# Designing a nanobody against CutF

The target is copper homeostasis protein CutF from *Campylobacter sputorum*.

Target sequence: MNIKNFMFAAICSAMLFGCSLSSQNVEKSAGQIYGSYTATLPCASCSGIEQNLTLKNDNTYVLQSNYLGEKDGKFTDKGTYSIENDIITTTNEFKEKNYYKIDGQNLRMLDSDKKLTTGPLEKFYIFKPYRK

Starting nanobody, numbered sequentially: QLQLVESGGGLVQAGGSLRLSCTASGSVIMFGWFRQGPGKEREFVASIRGDGGKTYYADSVKGRFTISRDNAKNTLYLQMNSLKSEDTAVYYCAAKPFSSSEYGEIHWGKGTRVTVSS

Predicted structure:
Amino acid sequence: MNIKNFMFAAICSAMLFGCSLSSQNVEKSAGQIYGSYTATLPCASCSGIEQNLTLKNDNTYVLQSNYLGEKDGKFTDKGTYSIENDIITTTNEFKEKNYYKIDGQNLRMLDSDKKLTTGPLEKFYIFKPYRK
Amino acid sequence: QLQLVESGGGLVQAGGSLRLSCTASGSVIMFGWFRQGPGKEREFVASIRGDGGKTYYADSVKGRFTISRDNAKNTLYLQMNSLKSEDTAVYYCAAKPFSSSEYGEIHWGKGTRVTVSS
Repeated sequence: MNIKNFMFAAICSAMLFGCSLSSQNVEKSAGQIYGSYTATLPCASCSGIEQNLTLKNDNTYVLQSNYLGEKDGKFTDKGTYSIENDIITTTNEFKEKNYYKIDGQNLRMLDSDKKLTTGPLEKFYIFKPYRK
Repeated sequence: QLQLVESGGGLVQAGGSLRLSCTASGSVIMFGWFRQGPGKEREFVASIRGDGGKTYYADSVKGRFTISRDNAKNTLYLQMNSLKSEDTAVYYCAAKPFSSSEYGEIHWGKGTRVTVSS
């Protein structure tokens, strides 16, 4: 059965105990999540951490960070991501994991227990689509 | 260029302990240990982030190994307890410095050998 290009999820599922080697990776939230998202996180030892998270369509990501006020404050993480239950999990080269909940067009960064930040700092953990 | 120098490897009996050190020539935010056993691929052991101290461990070493760092000395440590023969490997210090490099390449030390005998 040949369906046009974007019936691949069904083919992967159908092929798939081998091909969709992780069933988590075939279930995405509504809408396309690929692209760049930006936020400026609180920083205890600097003016803030400006971040640009890019989710690519090959399950890889790049996270660029700039520790504001630092002379050489730039840092780049990259690796893979997966999505389960509207939570994006990124894993870098040093096996550090970060979590982001899909929230409409935004991503909300979660803590290591996958909990949302609430209270006065909540707004700083909302990653908004960067640019069109 | 960031330089990483490991020390503390050696021969130890099974059940014993060793402490590895790695000194960086400059500040880094992500530090880790990897190892390569004979005829095996390099594998992750542990990592630590400097801006919060969050640590990550391979399942095979959880509860036996402890990673830590001393930021004033730019030094990474690996305390290895309850050593087993399968821990025999060359242990590599690895780091990603702050830089203008968009690719953020990992810098590697030359390694320090750990041999666990029974």

All structures and binding outcomes here are computed predictions, and none has been measured.

## The target's Phe75 and Phe94 patches

Binder Phe98 rests against target Tyr67 and the stretch from Asp72 to Phe75. Would the F98D variant bind more weakly than the starting design, or more strongly?

More weakly, the prediction says. Aspartate only grazes target Asp72 and Phe75, probably because it is too short to cover the patch, and its charge may suit Asp72 poorly. The starting sequence remains the working design.

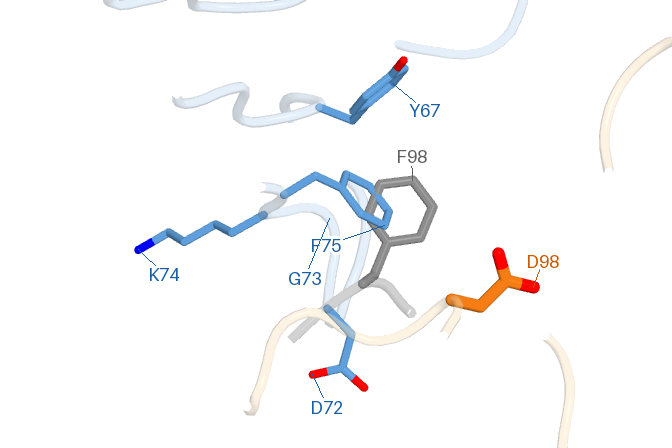
F98D, with the old side chain gray, the new one orange, and target Tyr67 and Asp72 to Phe75 blue. Here and below, any dashes link polar atoms that lie close in one sampled model; the text goes by what most predictions agree on, which may be fewer bonds.

Binder Ser47 touches target Phe94 and hydrogen-bonds to its backbone. What is the impact of S47L on binding strength?

Predicted strength decreases, so serine stays. Leucine contacts target Phe94 and Glu96, but its side chain cannot make the hydrogen bond, which likely accounts for the loss.

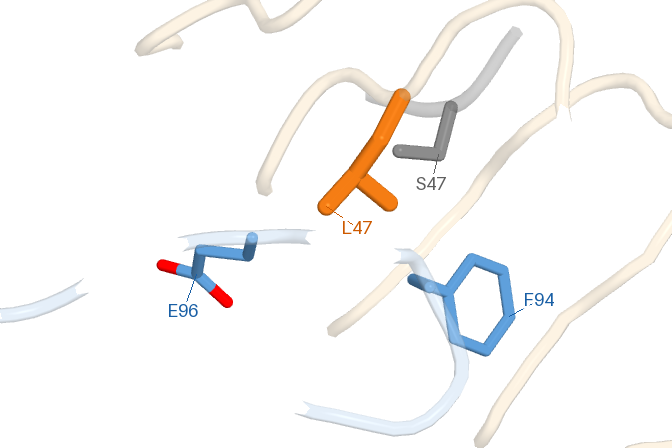
S47L beside target Phe94 and Glu96.

Back at binder Phe98, the ring lies across target Tyr67 and Asp72 to Phe75. Is F98A bad news for binding?

Yes, modelled binding suffers, and the substitution is dropped. Alanine only brushes target Asp72, Lys74 and Phe75. Since a small neutral residue also loses, reach seems to matter here apart from charge.

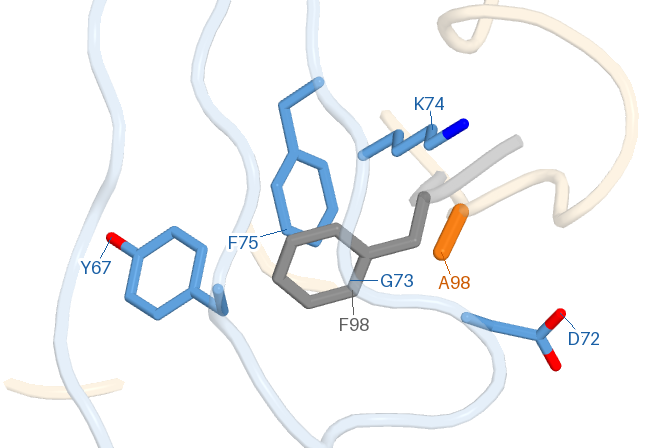
F98A with target Tyr67 and Asp72 to Phe75.

## Along the target's Thr76 strand

Binder Gly104 has no steady contact with the target. Does G104P tend to improve binding or spoil it?

It is predicted to improve it, and joins the working design. Proline settles against target Thr76, while binder Arg49 gains a salt bridge to target Asp77. Proline may also stiffen the binder's loop.

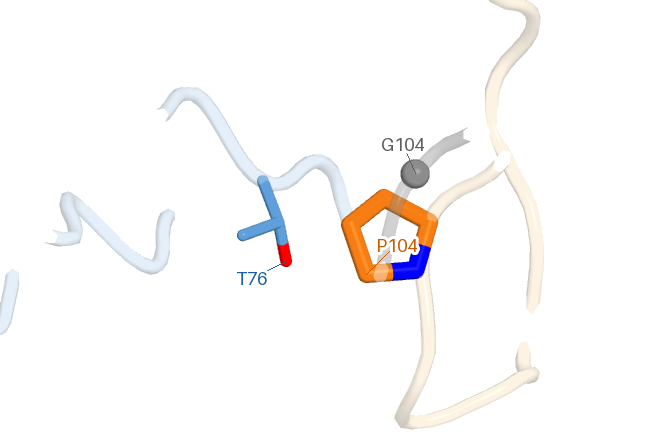
G104P next to target Thr76.

Binder Ser100 grazes target Lys74, binder Glu102 grazes target Gln64 and Thr76, and binder Pro104 leans on that same threonine. Is binding diminished when S100D, E102Y and P104T are made together?

No, it is predicted to be enhanced, and all three are carried forward. Binder Tyr102 lies against target Gln64, Ser65 and Lys74, with a backbone hydrogen bond to Thr76. The new aspartate sits near the like charge of target Asp72, and the new threonine skims target Phe75 and Thr76. The tyrosine's contacts are a plausible contributor, but this trial cannot apportion credit.

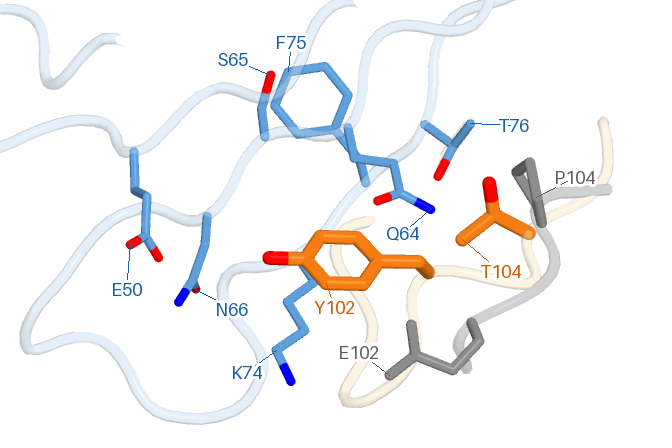
E102Y and P104T with target residues including Gln64, Ser65, Lys74 and Thr76.

Binder Lys96 forms a salt bridge with target Glu93, hydrogen-bonds to the backbone of Thr76 and touches Phe94. Does K96D retain, exceed or fall short of the working design's binding?

It falls far short in the prediction, so lysine stays. Aspartate finds no steady contact, the pose shifts, and binder Arg49 loses its bridge to target Asp77. A short acid presumably cannot span the gap and is repelled by target Glu93.

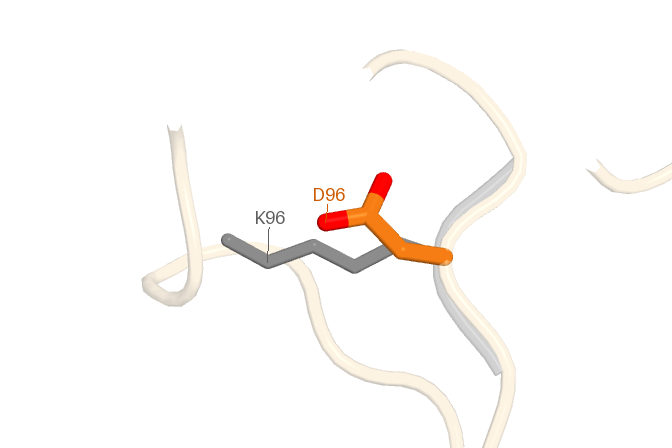
K96D, with the old binder laid onto the new pose and no target residue near enough to draw.

Binder Tyr102 covers target Gln64, Ser65 and Lys74, and its backbone bonds to Thr76. Would Y102W bind more weakly than the working design, or more strongly?

Probably neither: the two are predicted to be roughly equal, and tyrosine stays. Tryptophan keeps those contacts and adds target Asn66, but the larger ring apparently offers little more.

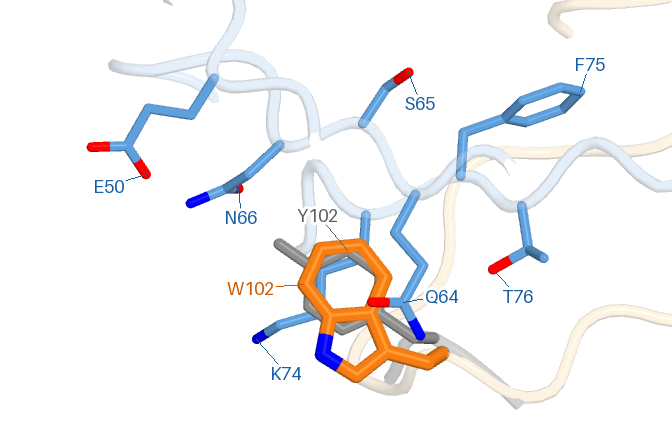
Y102W with target residues including Gln64 to Asn66 and Lys74 to Thr76.

Y102F removes the hydroxyl from that same tyrosine, which lies on target Gln64, Ser65 and Lys74. What does this do to binding strength?

Computed strength is essentially unaffected, and the working design stands. Phenylalanine makes the same contacts as tryptophan, suggesting that an aromatic ring suffices and the hydroxyl is dispensable.

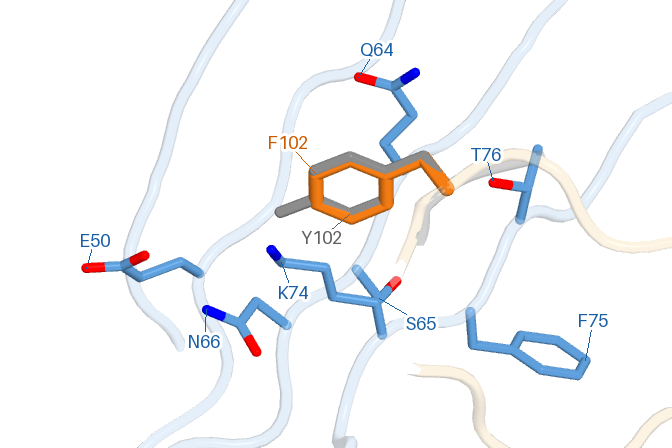
Y102F near target Gln64 to Asn66 and Lys74 to Thr76.

In the binder, Lys96 links target Thr76, Glu93 and Phe94, while position 100 neighbors target Asp72 and position 102 covers target Gln64, Ser65 and Lys74. Is combining K96A, D100S and Y102E bad news?

Yes, predicted binding suffers greatly, and the set is discarded. No reliable pose emerges, so contacts cannot explain the result. Losing both the positive charge and the ring is a plausible cause, though their shares are unknown.

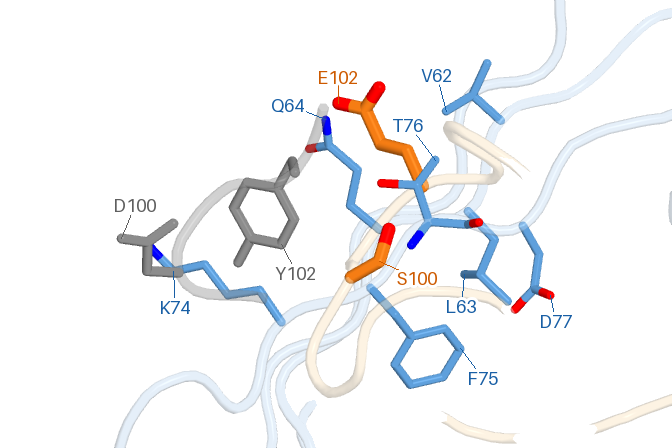
Y102E and D100S laid onto the earlier design's pose, with target Val62 to Gln64 and Lys74 to Asp77.

Binder Asp100 sits close to the equally negative target Asp72. Does D100S alone tend to improve binding or spoil it?

It seems to do neither in the model, so aspartate remains. Serine lightly touches target Asp72 and Lys74. This position appears to matter little, which points to the other substitutions in both combined trials.

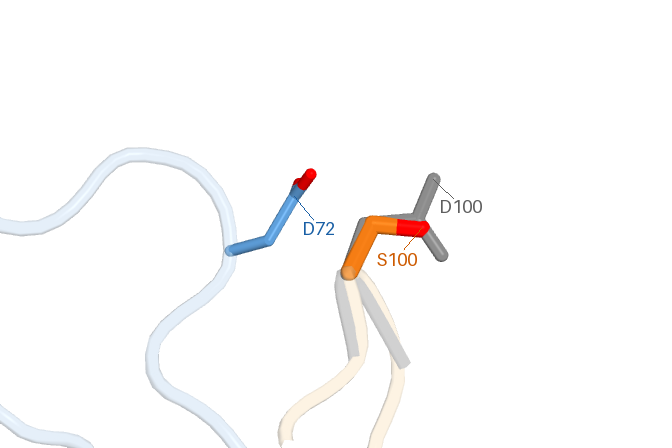
D100S beside target Asp72.

Binder Ser99 makes backbone-to-backbone hydrogen bonds with target Asp72 and Lys74. Is binding diminished in the S99R variant?

No, it is expected to be about the same, and serine is kept. Arginine pairs with the backbone of target Gly73 and Lys74. Such main-chain bonding probably depends little on the side chain.

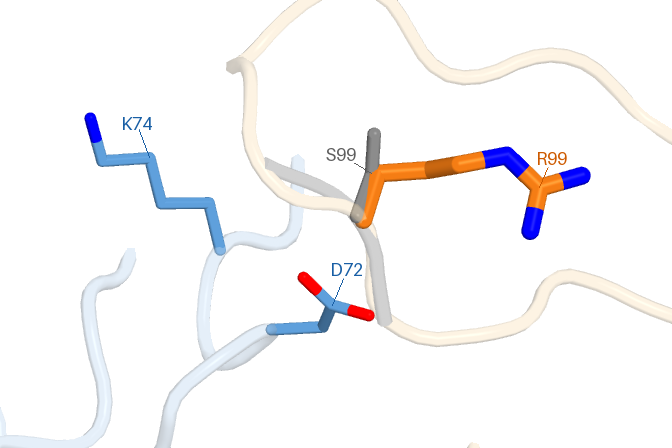
S99R with target Asp72 and Lys74.

Binder Lys96 holds target Thr76, Glu93 and Phe94. Does K96R retain, exceed or fall short of the working design's binding?

It retains the predicted binding, and lysine stays. Arginine preserves those interactions, touches target Phe75 and bridges to Asp77, although binder Arg49 and Tyr56 lose contacts elsewhere. A long, positive side chain seems to be the requirement, and either residue meets it.

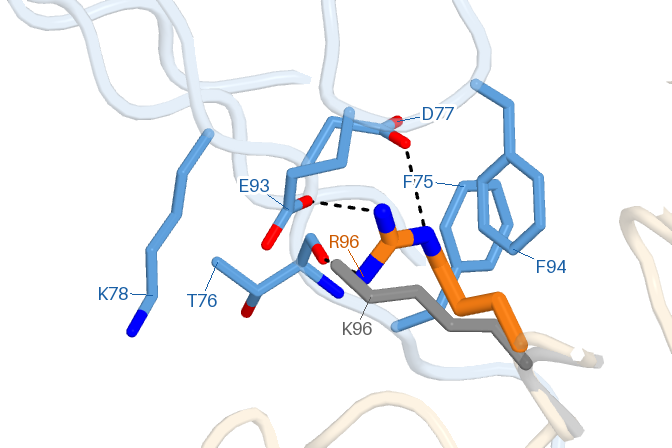
K96R among target Phe75 to Lys78, Glu93 and Phe94.

## Around the target's Tyr67 and Phe94

Binder Asp51 touches target Tyr67 and hydrogen-bonds to it. Would D51V bind more weakly or more strongly?

Probably neither, by the prediction, so the working design is unchanged. Valine gives up the hydrogen bond but still rests on the tyrosine, suggesting that the bond adds little or that nonpolar contact compensates.

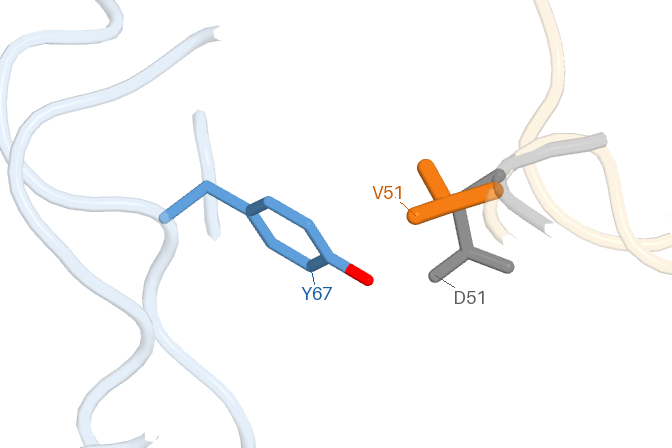
D51V beside target Tyr67.

Binder Phe98 now contacts target Tyr67, Gly73 and Phe75. What is the impact of F98R on binding strength?

Predicted strength increases, and arginine enters the working design. It gives up target Phe75 but keeps Tyr67 and Gly73 and reaches Glu70 to form a salt bridge. Unlike aspartate and alanine, it offers both length and a charge suited to this acidic loop, which likely explains the gain.

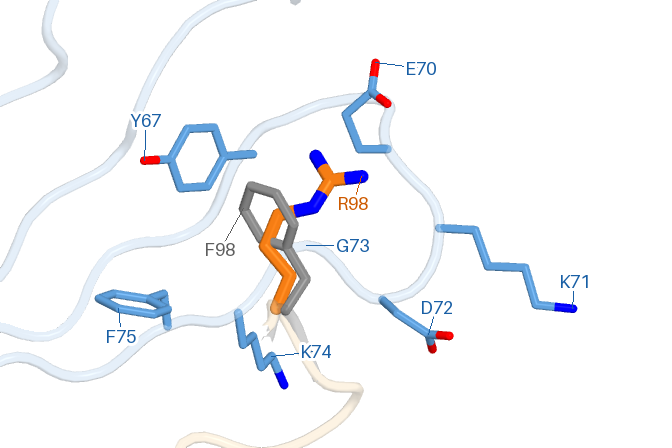
F98R with target Tyr67 and Glu70 to Phe75.

Three binder residues meet target Phe94: Ser47 bonds to its backbone, Ala94 rests against it and Ala95 grazes it. Are S47P, A94G and A95V together bad news?

Yes, modelled binding drops sharply, and none is kept. Without a dependable pose, there are no contacts to interpret. Proline removes the serine hydroxyl, glycine removes a methyl group and valine adds bulk, so any of them might disturb this pocket or the nanobody's fold.

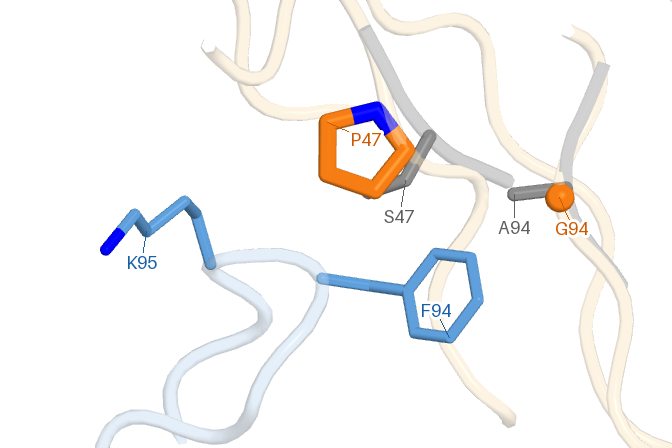
S47P and A94G laid onto the earlier design's pose, with target Phe94 and Lys95.

## The whole interface

The best design carries F98R, S100D, E102Y and G104T, and is predicted to bind far better than the starting nanobody, with a confidently modelled interface.

Final sequence: QLQLVESGGGLVQAGGSLRLSCTASGSVIMFGWFRQGPGKEREFVASIRGDGGKTYYADSVKGRFTISRDNAKNTLYLQMNSLKSEDTAVYYCAAKPRSDSYYTEIHWGKGTRVTVSS

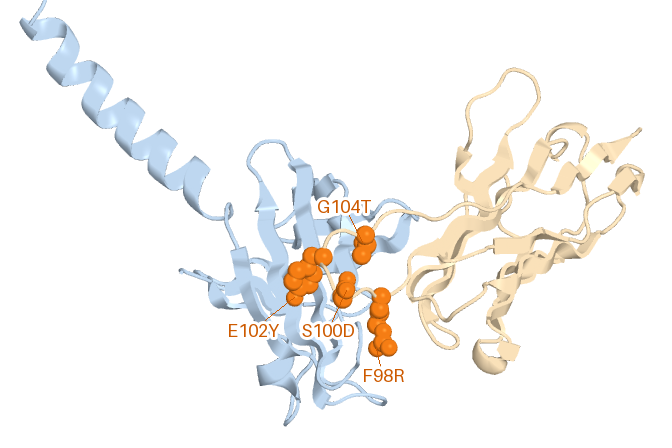
The final complex, with the target pale blue, the binder pale orange and side chains that differ from the start as orange spheres.

The predictions favor a binder that surrounds target Phe94 with nonpolar side chains, here Met30, Phe34, Phe44, Ala94 and Ile106, while binder Ser47 bonds to its backbone. They favor long, positive side chains facing the target's acids: lysine or arginine at binder position 96 for target Glu93, and arginine at 98 for target Glu70. Binder Arg49, never varied, likewise bridges target Asp77 and Glu96.

Along the target strand, the favored designs pair backbones through binder position 99 and place an aromatic ring at 102, with threonine acceptable at 104. Binder positions 51, 99 and 100 tolerate the alternatives tried. The predictions argue against an acid at 96, a short side chain at 98, leucine at 47, and the combined proline, glycine and valine substitutions around target Phe94.